A binder for this CheX-like domain of a chemotaxis phosphatase family protein from Planctomycetota has to satisfy two kinds of chemistry at once. The site offers strand edges with polar backbone groups, and beside them a sheet face where hydrophobic side chains mix with polar ones. All structures and binding outcomes here are predictions, with no measurements behind them.

Target sequence: MVAAIASDNPTATLPVNEKLFRAISTSVEDALSMGGLVASCVGTSSVPIPGNGTITGLIGVHGSASGFVTVNSSETLAMKVVGGLLQDDFSTLSAQIIDGFGELTNIIAGGIKARLSKSEFQFSKITVPSVIIGESYEIAYAKGLEFICVVFELNDPNAIMLDQRLLRVSMSLLRL

Starting minibinder: EIIYLPGTGLAVEIEPTEDGDEVLVTIYDYDEDDDDLEPLFSRIVRVPPGSPPVDIVFPAADEVLNLSDYLPN

The predicted pose of the binder on its target:
Amino acid sequence: MVAAIASDNPTATLPVNEKLFRAISTSVEDALSMGGLVASCVGTSSVPIPGNGTITGLIGVHGSASGFVTVNSSETLAMKVVGGLLQDDFSTLSAQIIDGFGELTNIIAGGIKARLSKSEFQFSKITVPSVIIGESYEIAYAKGLEFICVVFELNDPNAIMLDQRLLRVSMSLLRL
Amino acid sequence: EIIYLPGTGLAVEIEPTEDGDEVLVTIYDYDEDDDDLEPLFSRIVRVPPGSPPVDIVFPAADEVLNLSDYLPN
């Protein structure tokens, strides 16, 4: 369908930093494939937009660039993603799912670290992940930082319908 | 009001801001030998008034903290 959007220079029209976009996208794709899942990028943003999922993994990064990475998801999507990693099915948000979502956040951040290791966005240290859970909250982002959010829709051929299946991964960095 | 996260070498501090619906969450590197805290990063989390409780969980320390408890109302 939309071949004109994917024209000769698709990356030239991205509203976000290309290095950060590629690092995030590749890291997420690799992390999800560990659990047998496939996702497609369906959006990007260089300005903060509120995530609407109830669960957010949060992890700090530190080095030549410092800041943090977030992974935001609905409870249903979190159970599917973590269930894939653990090779099990879950129907409630348990401590095991929360622990696994923290591990997912760590895996994604580690993949980003590896892919930025020779760039101006290099960071050498990743903190222990935390997981924020609530129905209504917002993580504030400071102005003037490099910011990127990449939105993924998971593709599951056994899924019955297109519920909200968006995984939002964001990164906010200050180069030192 | 520093909360030490057992088994991680880290500590956390949760403080309300002036805005009454925000908390500042700061993660520290804790050096037990020097009893010293080095801030690693911090972020403001906004919890709108009247919202259901919002938790932050540190799975590596088996710690659950209710961010709403640190707000004035």
């Amino acid at each position: 369908m939309v071949a004109a959007i994917a024209s000769d220079n698709p990356t030239a029209t991205l509203p976000v930093n290309e290095k950060l976009f590629r690092a995030i996208s590749t890291s997420v794709e690799d992390a999800l494939s560990m659990g047998g899942l496939v996702a497609s990028c369906v959006g990007t943003s260089s300005v903060p937009i509120p995530g609407n999922g109830t669960i957010t993994g949060l992890i700090g990064v530190h080095g030549s660039a410092s800041g943090f990475v977030t992974v935001n998801s609905s409870e249903t999507l979190a159970m599917k993603v973590v269930g894939g990693l653990l090779q099990d099915d879950f129907s409630t948000l348990s401590a095991q799912i929360i622990d696994g979502f923290g591990e997912l956040t760590n895996i994604i951040a580690g993949g980003i670290k590896a892919r930025l290791s020779k760039s101006e966005f290099q960071f050498s240290k990743i903190t222990v992940p935390s997981v924020i859970i609530g129905e209504s909250y917002e993580i504030a982002y400071a102005k003037g930082l490099e910011f990127i959010c990449v939105v993924f829709e998971l593709n599951d051929p056994n899924a019955i319908m297109l519920d909200q299946r968006l995984l939002r991964v964001s990164m906010s960095l200050l180069r030192l | 009001e520093i909360i030490y996260l057992p088994g991680t070498g880290l500590a956390v501090e949760i403080e309300p801001t002036e805005d009454g619906d925000e908390v500042l969450v700061t993660i520290y590197d804790y050096d037990e030998d020097d009893d010293d805290l080095e801030p690693l990063f911090s972020r403001i989390v906004r919890v709108p008034p009247g919202s259901p409780p919002v938790d932050i969980v540190f799975p590596a320390a088996d710690e659950v903290l209710n961010l709403s408890d640190y707000l004035p109302n």

The binder's third strand makes backbone hydrogen bonds to target Glu138 and Ala140, and its fourth does the same with target Val131 and Ile133. Binder Phe41, Arg43 and Ile56 lie against the sheet face, while binder Asp29 forms a salt bridge with target Lys125.

Trial 1 puts isoleucine in place of Pro59, and the modelled interaction gets much weaker. The proline sits in the loop after the fourth strand, against target Asp99. The variant cannot be placed reliably, so there are no new contacts to interpret, though a β-branched residue may suit this loop poorly. The starting sequence remains the working design.

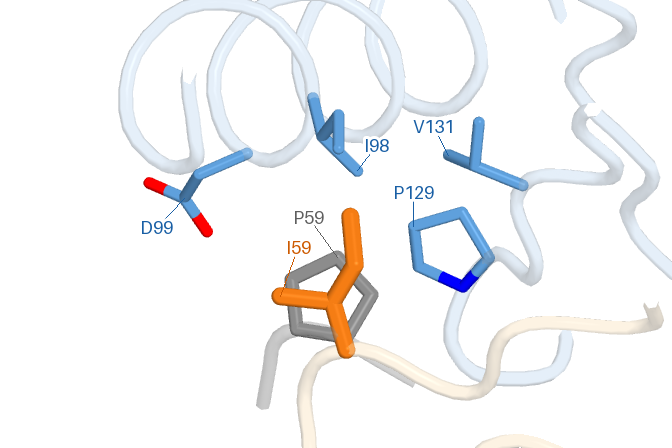
Isoleucine (orange) in place of binder Pro59 (gray), with target Ile98, Asp99, Pro129 and Val131 in blue. These views use one predicted model apiece and draw its polar contacts as dashes; the text counts only contacts that most of the models share.

Trial 2 combines phenylalanine in place of Arg43 with leucine in place of Pro59, and the modelled interaction gets stronger. Arg43 touches target Phe68 and Ile139 and hydrogen-bonds to the Ala140 backbone; the new ring instead lies among Leu58, Phe68 and Ile132. Leu59 keeps target Asp99 and adds Ile98, Gly102 and Val131. Better hydrophobic burial is a plausible reason, but either replacement could supply it. Both are carried forward.

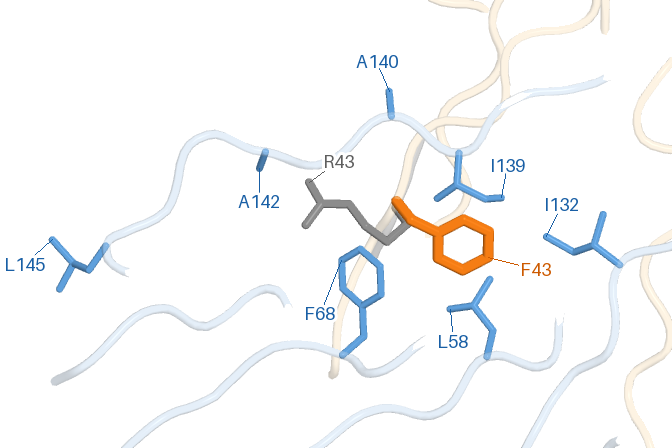
Phenylalanine in place of binder Arg43, with target Leu58, Phe68, Ile132, Ile139 and Ala140.

With tyrosine in place of Pro48 and lysine in place of Phe58, trial 3 makes the modelled interaction far weaker. Pro48, in a loop, only grazes target Ser136 and Tyr137, while Phe58, on the fourth strand, rests on Ser130. No dependable binding arrangement emerges, so contacts cannot tell us whether losing the rigid proline or the aromatic ring matters more.

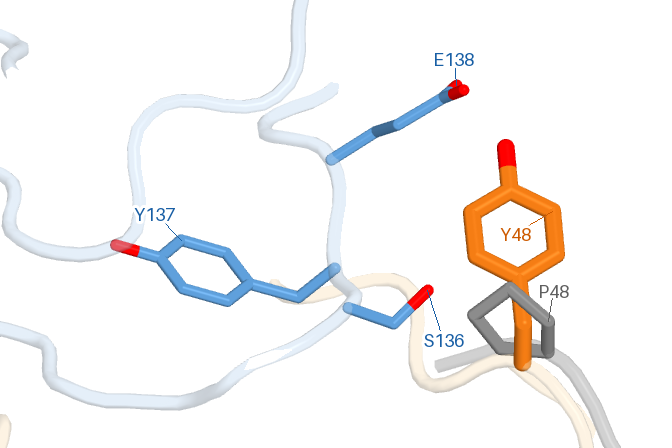
Tyrosine in place of binder Pro48, overlaid on the earlier design's pose, with target Ser136, Tyr137 and Glu138.

Trial 4 has arginine in place of Phe41 and valine in place of Ile56; the modelled interaction weakens sharply. Phe41 covers target Leu58, Ile59, Gly60, Phe68 and Thr127. Arginine still lies on Leu58 and Gly60, and hydrogen-bonds to Thr127, Ser130 and the Val128 backbone. The shorter valine keeps target Ile132 but loses Ser130. The new bonds may not repay the cost of stripping water from a charge, although the valine could also be responsible.

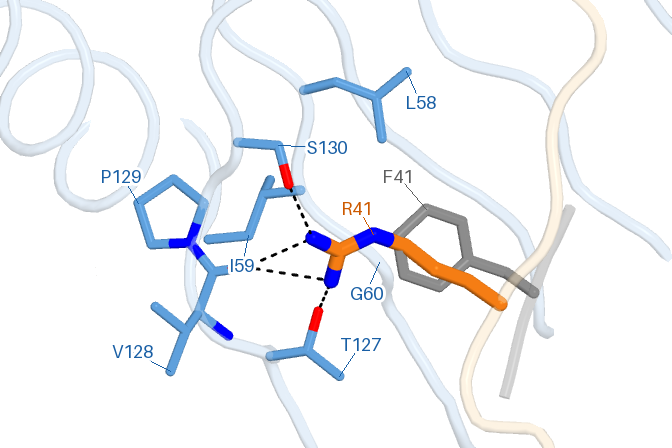
Arginine in place of binder Phe41, with target Leu58, Gly60, Thr127, Val128 and Ser130.

In trial 5, glutamine in place of Phe41 and glutamate in place of Pro52 leave the modelled interaction about the same. Glutamine covers less, touching target Gly60 and hydrogen-bonding to Thr127. Loop position 52 stays against target Glu135, and binder Val54 loses target Gly134. A neutral hydrogen bond may offset the lost packing, but the pair is not adopted.

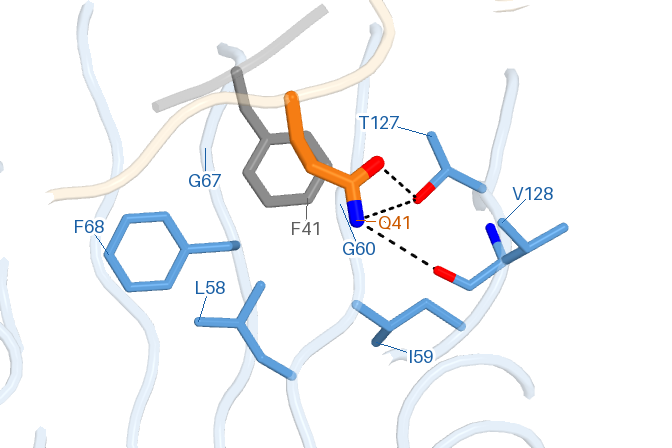
Glutamine in place of binder Phe41, with target Leu58, Gly60, Phe68 and Thr127.

Trial 6 sets proline in place of Leu59 and arginine in place of Ser68, giving a stronger modelled interaction. Position 59 shrinks back to touching only target Asp99, and loop position 68 has no lasting contact before or after. Elsewhere, binder Thr8, Phe43 and Pro48 pick up target Val128, Ile139 and Ser136 respectively, while Val54 leaves target Gly134. The contacts at the replaced positions do not explain the gain. Both replacements enter the working design.

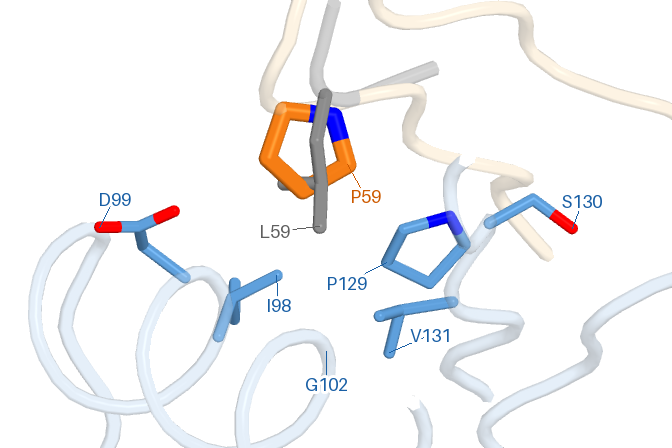
Proline in place of binder Leu59, with target Ile98, Asp99, Gly102 and Val131.

Arginine in place of Phe43 and asparagine in place of Asp55 make up trial 7, where the modelled interaction becomes much weaker. Arginine retains target Phe68 and Ile139 but gives up Leu58 and Ile132. Asn55 preserves the backbone bond to target Ile133, and binder Leu10 gains target Val128. Poorer cover of the hydrophobic patch would fit trial 2, but removing the negative charge at 55 may also cost something.

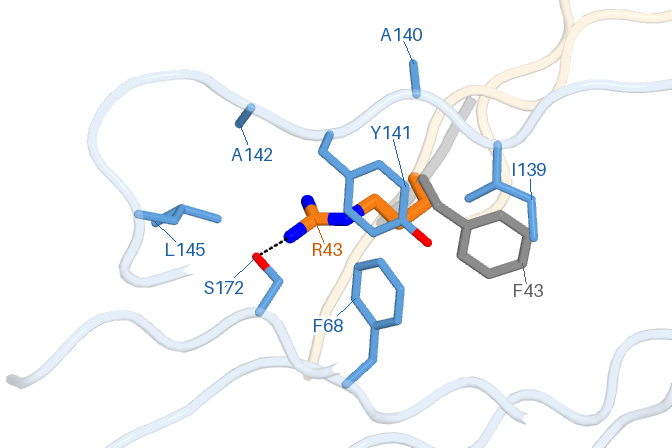
Arginine in place of binder Phe43, with target Phe68, Ile139 and Ala140.

Trial 8 tests lysine in place of Phe41 alone, and the modelled interaction is far weaker. Both side chains touch target Gly60 and Phe68, so the difference presumably lies in their chemistry. Since the arginine variant also suffers and the glutamine variant does not, positive charge seems a likelier problem than polarity.

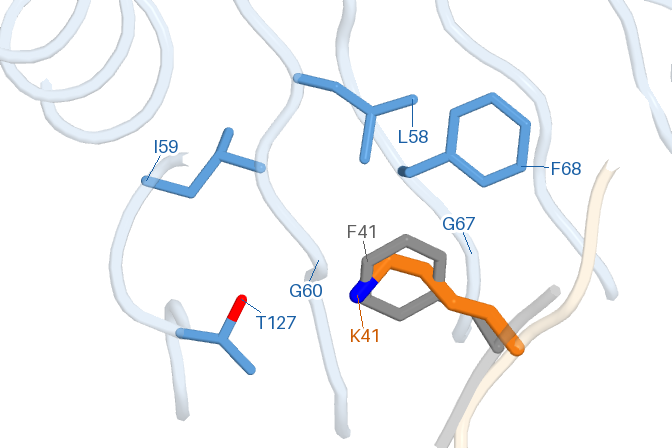
Lysine in place of binder Phe41, with target Leu58, Gly60, Phe68 and Thr127.

In trial 9, alanine in place of Val45 and serine in place of Val57 weaken the modelled interaction. On the third strand, Ala45 loses target Tyr137 and only brushes Glu138. On the fourth, Ser57 keeps the backbone bond to target Val131 but loses Ile98. Binder Val54 regains target Gly134. The strand pairing probably needs support from nonpolar side chains, at one or both positions.

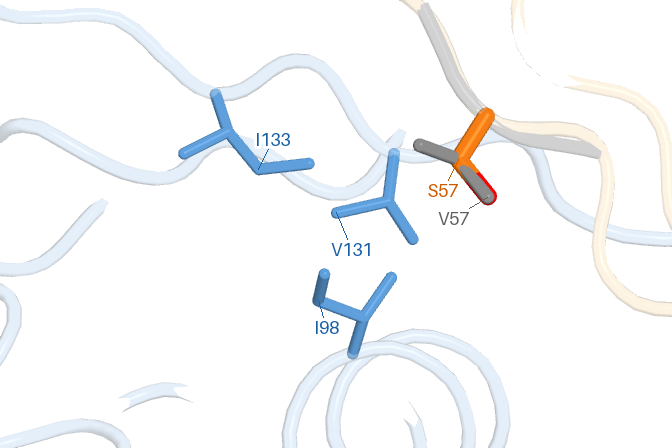
Serine in place of binder Val57, with target Ile98, Val131 and Ile133.

Trial 10, histidine in place of Arg46, leaves the modelled interaction essentially unchanged. This third-strand residue bonds to target Glu138 backbone to backbone, which histidine also does, so the side chain appears to matter little. The working design keeps arginine.

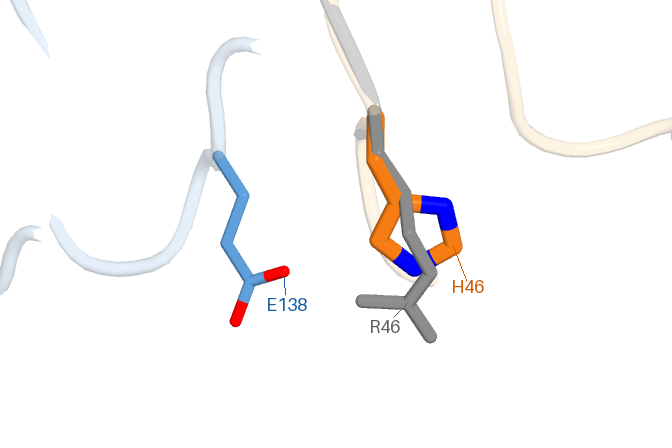
Histidine in place of binder Arg46, with target Glu138.

Trial 11 pairs alanine in place of Phe43 with threonine in place of Val54, and the modelled interaction gets weaker. Alanine reaches target Phe68 but not Leu58, Ile132 or Ile139. Thr54, on the fourth strand, keeps target Tyr137 and adds Gly134. Binder Phe41 gains target Leu58 and Ile59, and binder Leu10 gains Val128. These additions may fail to make up for the missing ring, though the threonine's share is unknown.

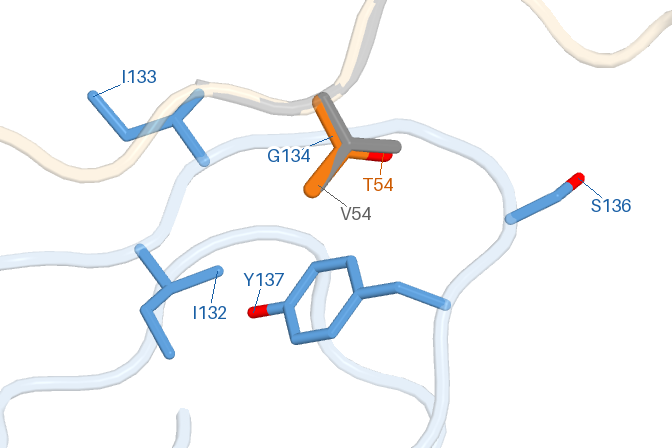
Threonine in place of binder Val54, with target Ile132, Gly134 and Tyr137.

With histidine in place of Phe41 in trial 12, the modelled interaction grows stronger. The imidazole keeps target Gly60 and Phe68, and now both touches and hydrogen-bonds to target His62, although binder Phe43 slips off Ile139. As the only replacement, it takes the credit and is carried forward. Histidine is flat and usually uncharged, so it plausibly combines phenylalanine's packing with the neutral polarity of glutamine.

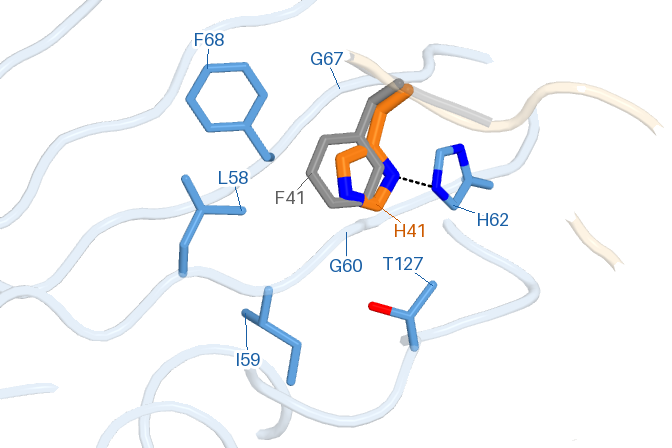
Histidine in place of binder Phe41, with target Gly60, His62, Phe68 and Thr127.

Trial 13 brings threonine in place of Ile44 and tyrosine in place of Val57, and the result is a weaker modelled interaction. Both keep their backbone bonds, but Thr44, on the third strand, no longer nestles against target Ala140. Tyr57 spreads from target Ile98 onto Val131 and Ile133, while binder Leu10 loses target Thr127. Either the isoleucine's packing is missed or the tyrosine fits less well than its reach suggests, or perhaps both.

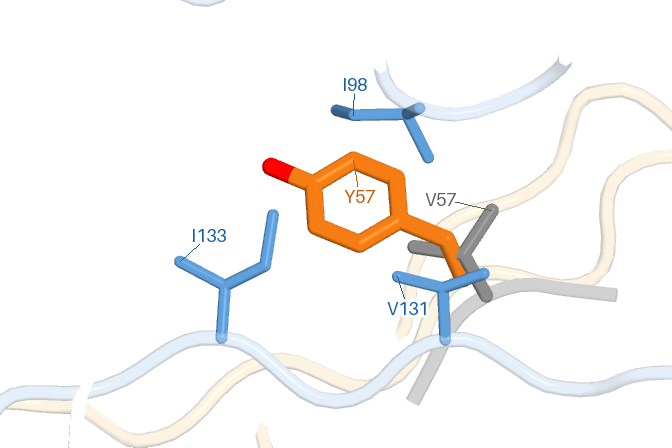
Tyrosine in place of binder Val57, with target Ile98, Val131 and Ile133.

In trial 14, isoleucine in place of Asp55 accompanies tyrosine in place of Val57, and the modelled interaction weakens greatly. The backbone bonds hold, and Tyr57 touches target Ile98 and Ile133. Binder Leu40 gains a backbone hydrogen bond to target His62 and contact with Thr127, to which binder His41 now hydrogen-bonds. Meanwhile, binder Thr8 and Leu10 leave target Val128 and Thr127, and the salt bridge to target Lys125 breaks. As in trial 7, a large loss accompanies removal of Asp55, but neither trial isolates it.

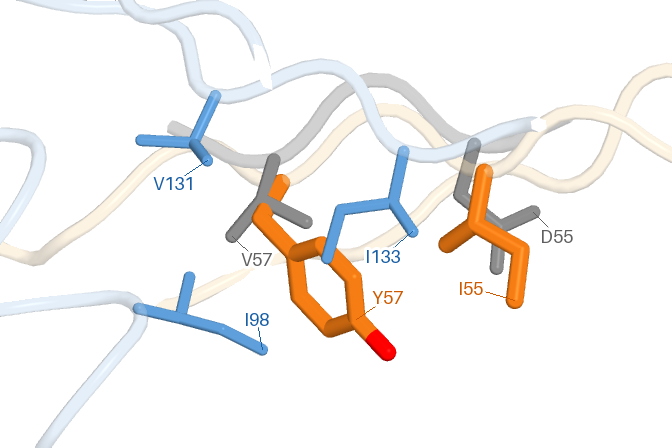
Tyrosine in place of binder Val57 and isoleucine in place of Asp55, with target Ile98, Val131 and Ile133.

Trial 15 uses alanine in place of Ile44 and asparagine in place of Pro59; the modelled interaction comes out weaker. Ala44 keeps the backbone bond to target Ala140 but loses the packing. Where proline rests on target Asp99, asparagine merely skims Asp99, Gly102 and Pro129. The gains and losses elsewhere repeat those of trial 14, including the broken salt bridge, so looser packing and a shift in seating may both contribute.

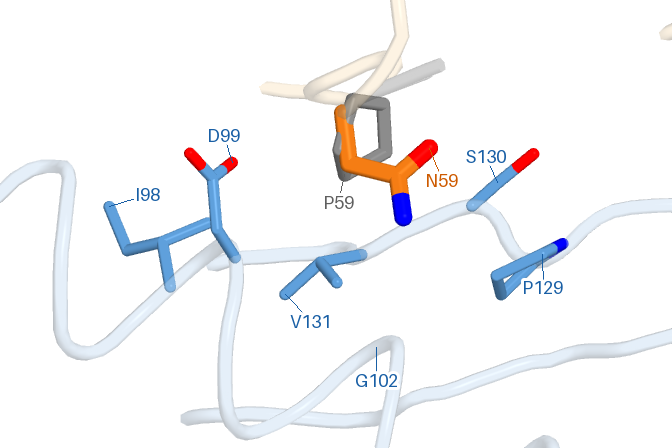
Asparagine in place of binder Pro59, with target Asp99, Gly102 and Pro129.

The best design overall is that of trial 12, with histidine in place of Phe41, phenylalanine in place of Arg43 and arginine in place of Ser68. Its modelled interaction is much stronger than that of the start, and its interface is predicted with confidence.

Final minibinder: EIIYLPGTGLAVEIEPTEDGDEVLVTIYDYDEDDDDLEPLHSFIVRVPPGSPPVDIVFPAADEVLNLRDYLPN

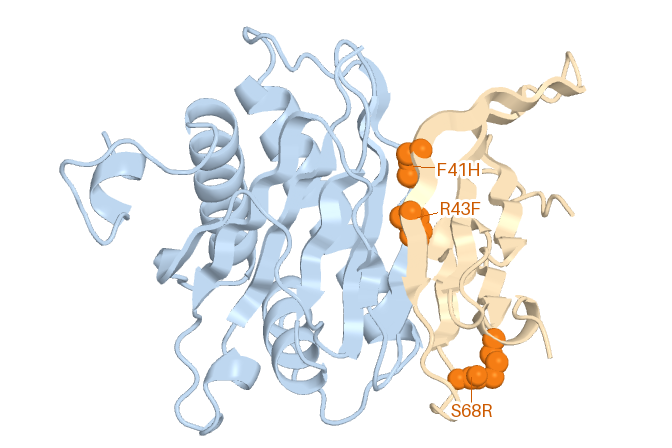
The whole final complex, with the target pale blue, the binder pale orange and side chains that differ from the start as orange spheres.

The predictions favor a binder that pairs with both target edges, using the backbone of positions 44 and 46 against Ala140 and Glu138, and of 55 and 57 against Ile133 and Val131. On the sheet face, they favor histidine at 41, able to pack and to hydrogen-bond with target His62, and a large hydrophobic ring at 43 over target Leu58 and Phe68. Position 46 accepts histidine as readily as arginine, and the role of binder Arg68 remains unexplained.

Evidence from paired replacements, which is less certain, supports keeping the binder's nonpolar Ile44, Val45, Ile56, Val57 and Phe58, along with Asp55 and Pro48. The clearest things to avoid are positive charge at 41 and isoleucine at 59, where the best design keeps proline. Designs with arginine or alanine at 43, tyrosine at 57, or smaller side chains at the nonpolar strand positions are also predicted to bind more weakly.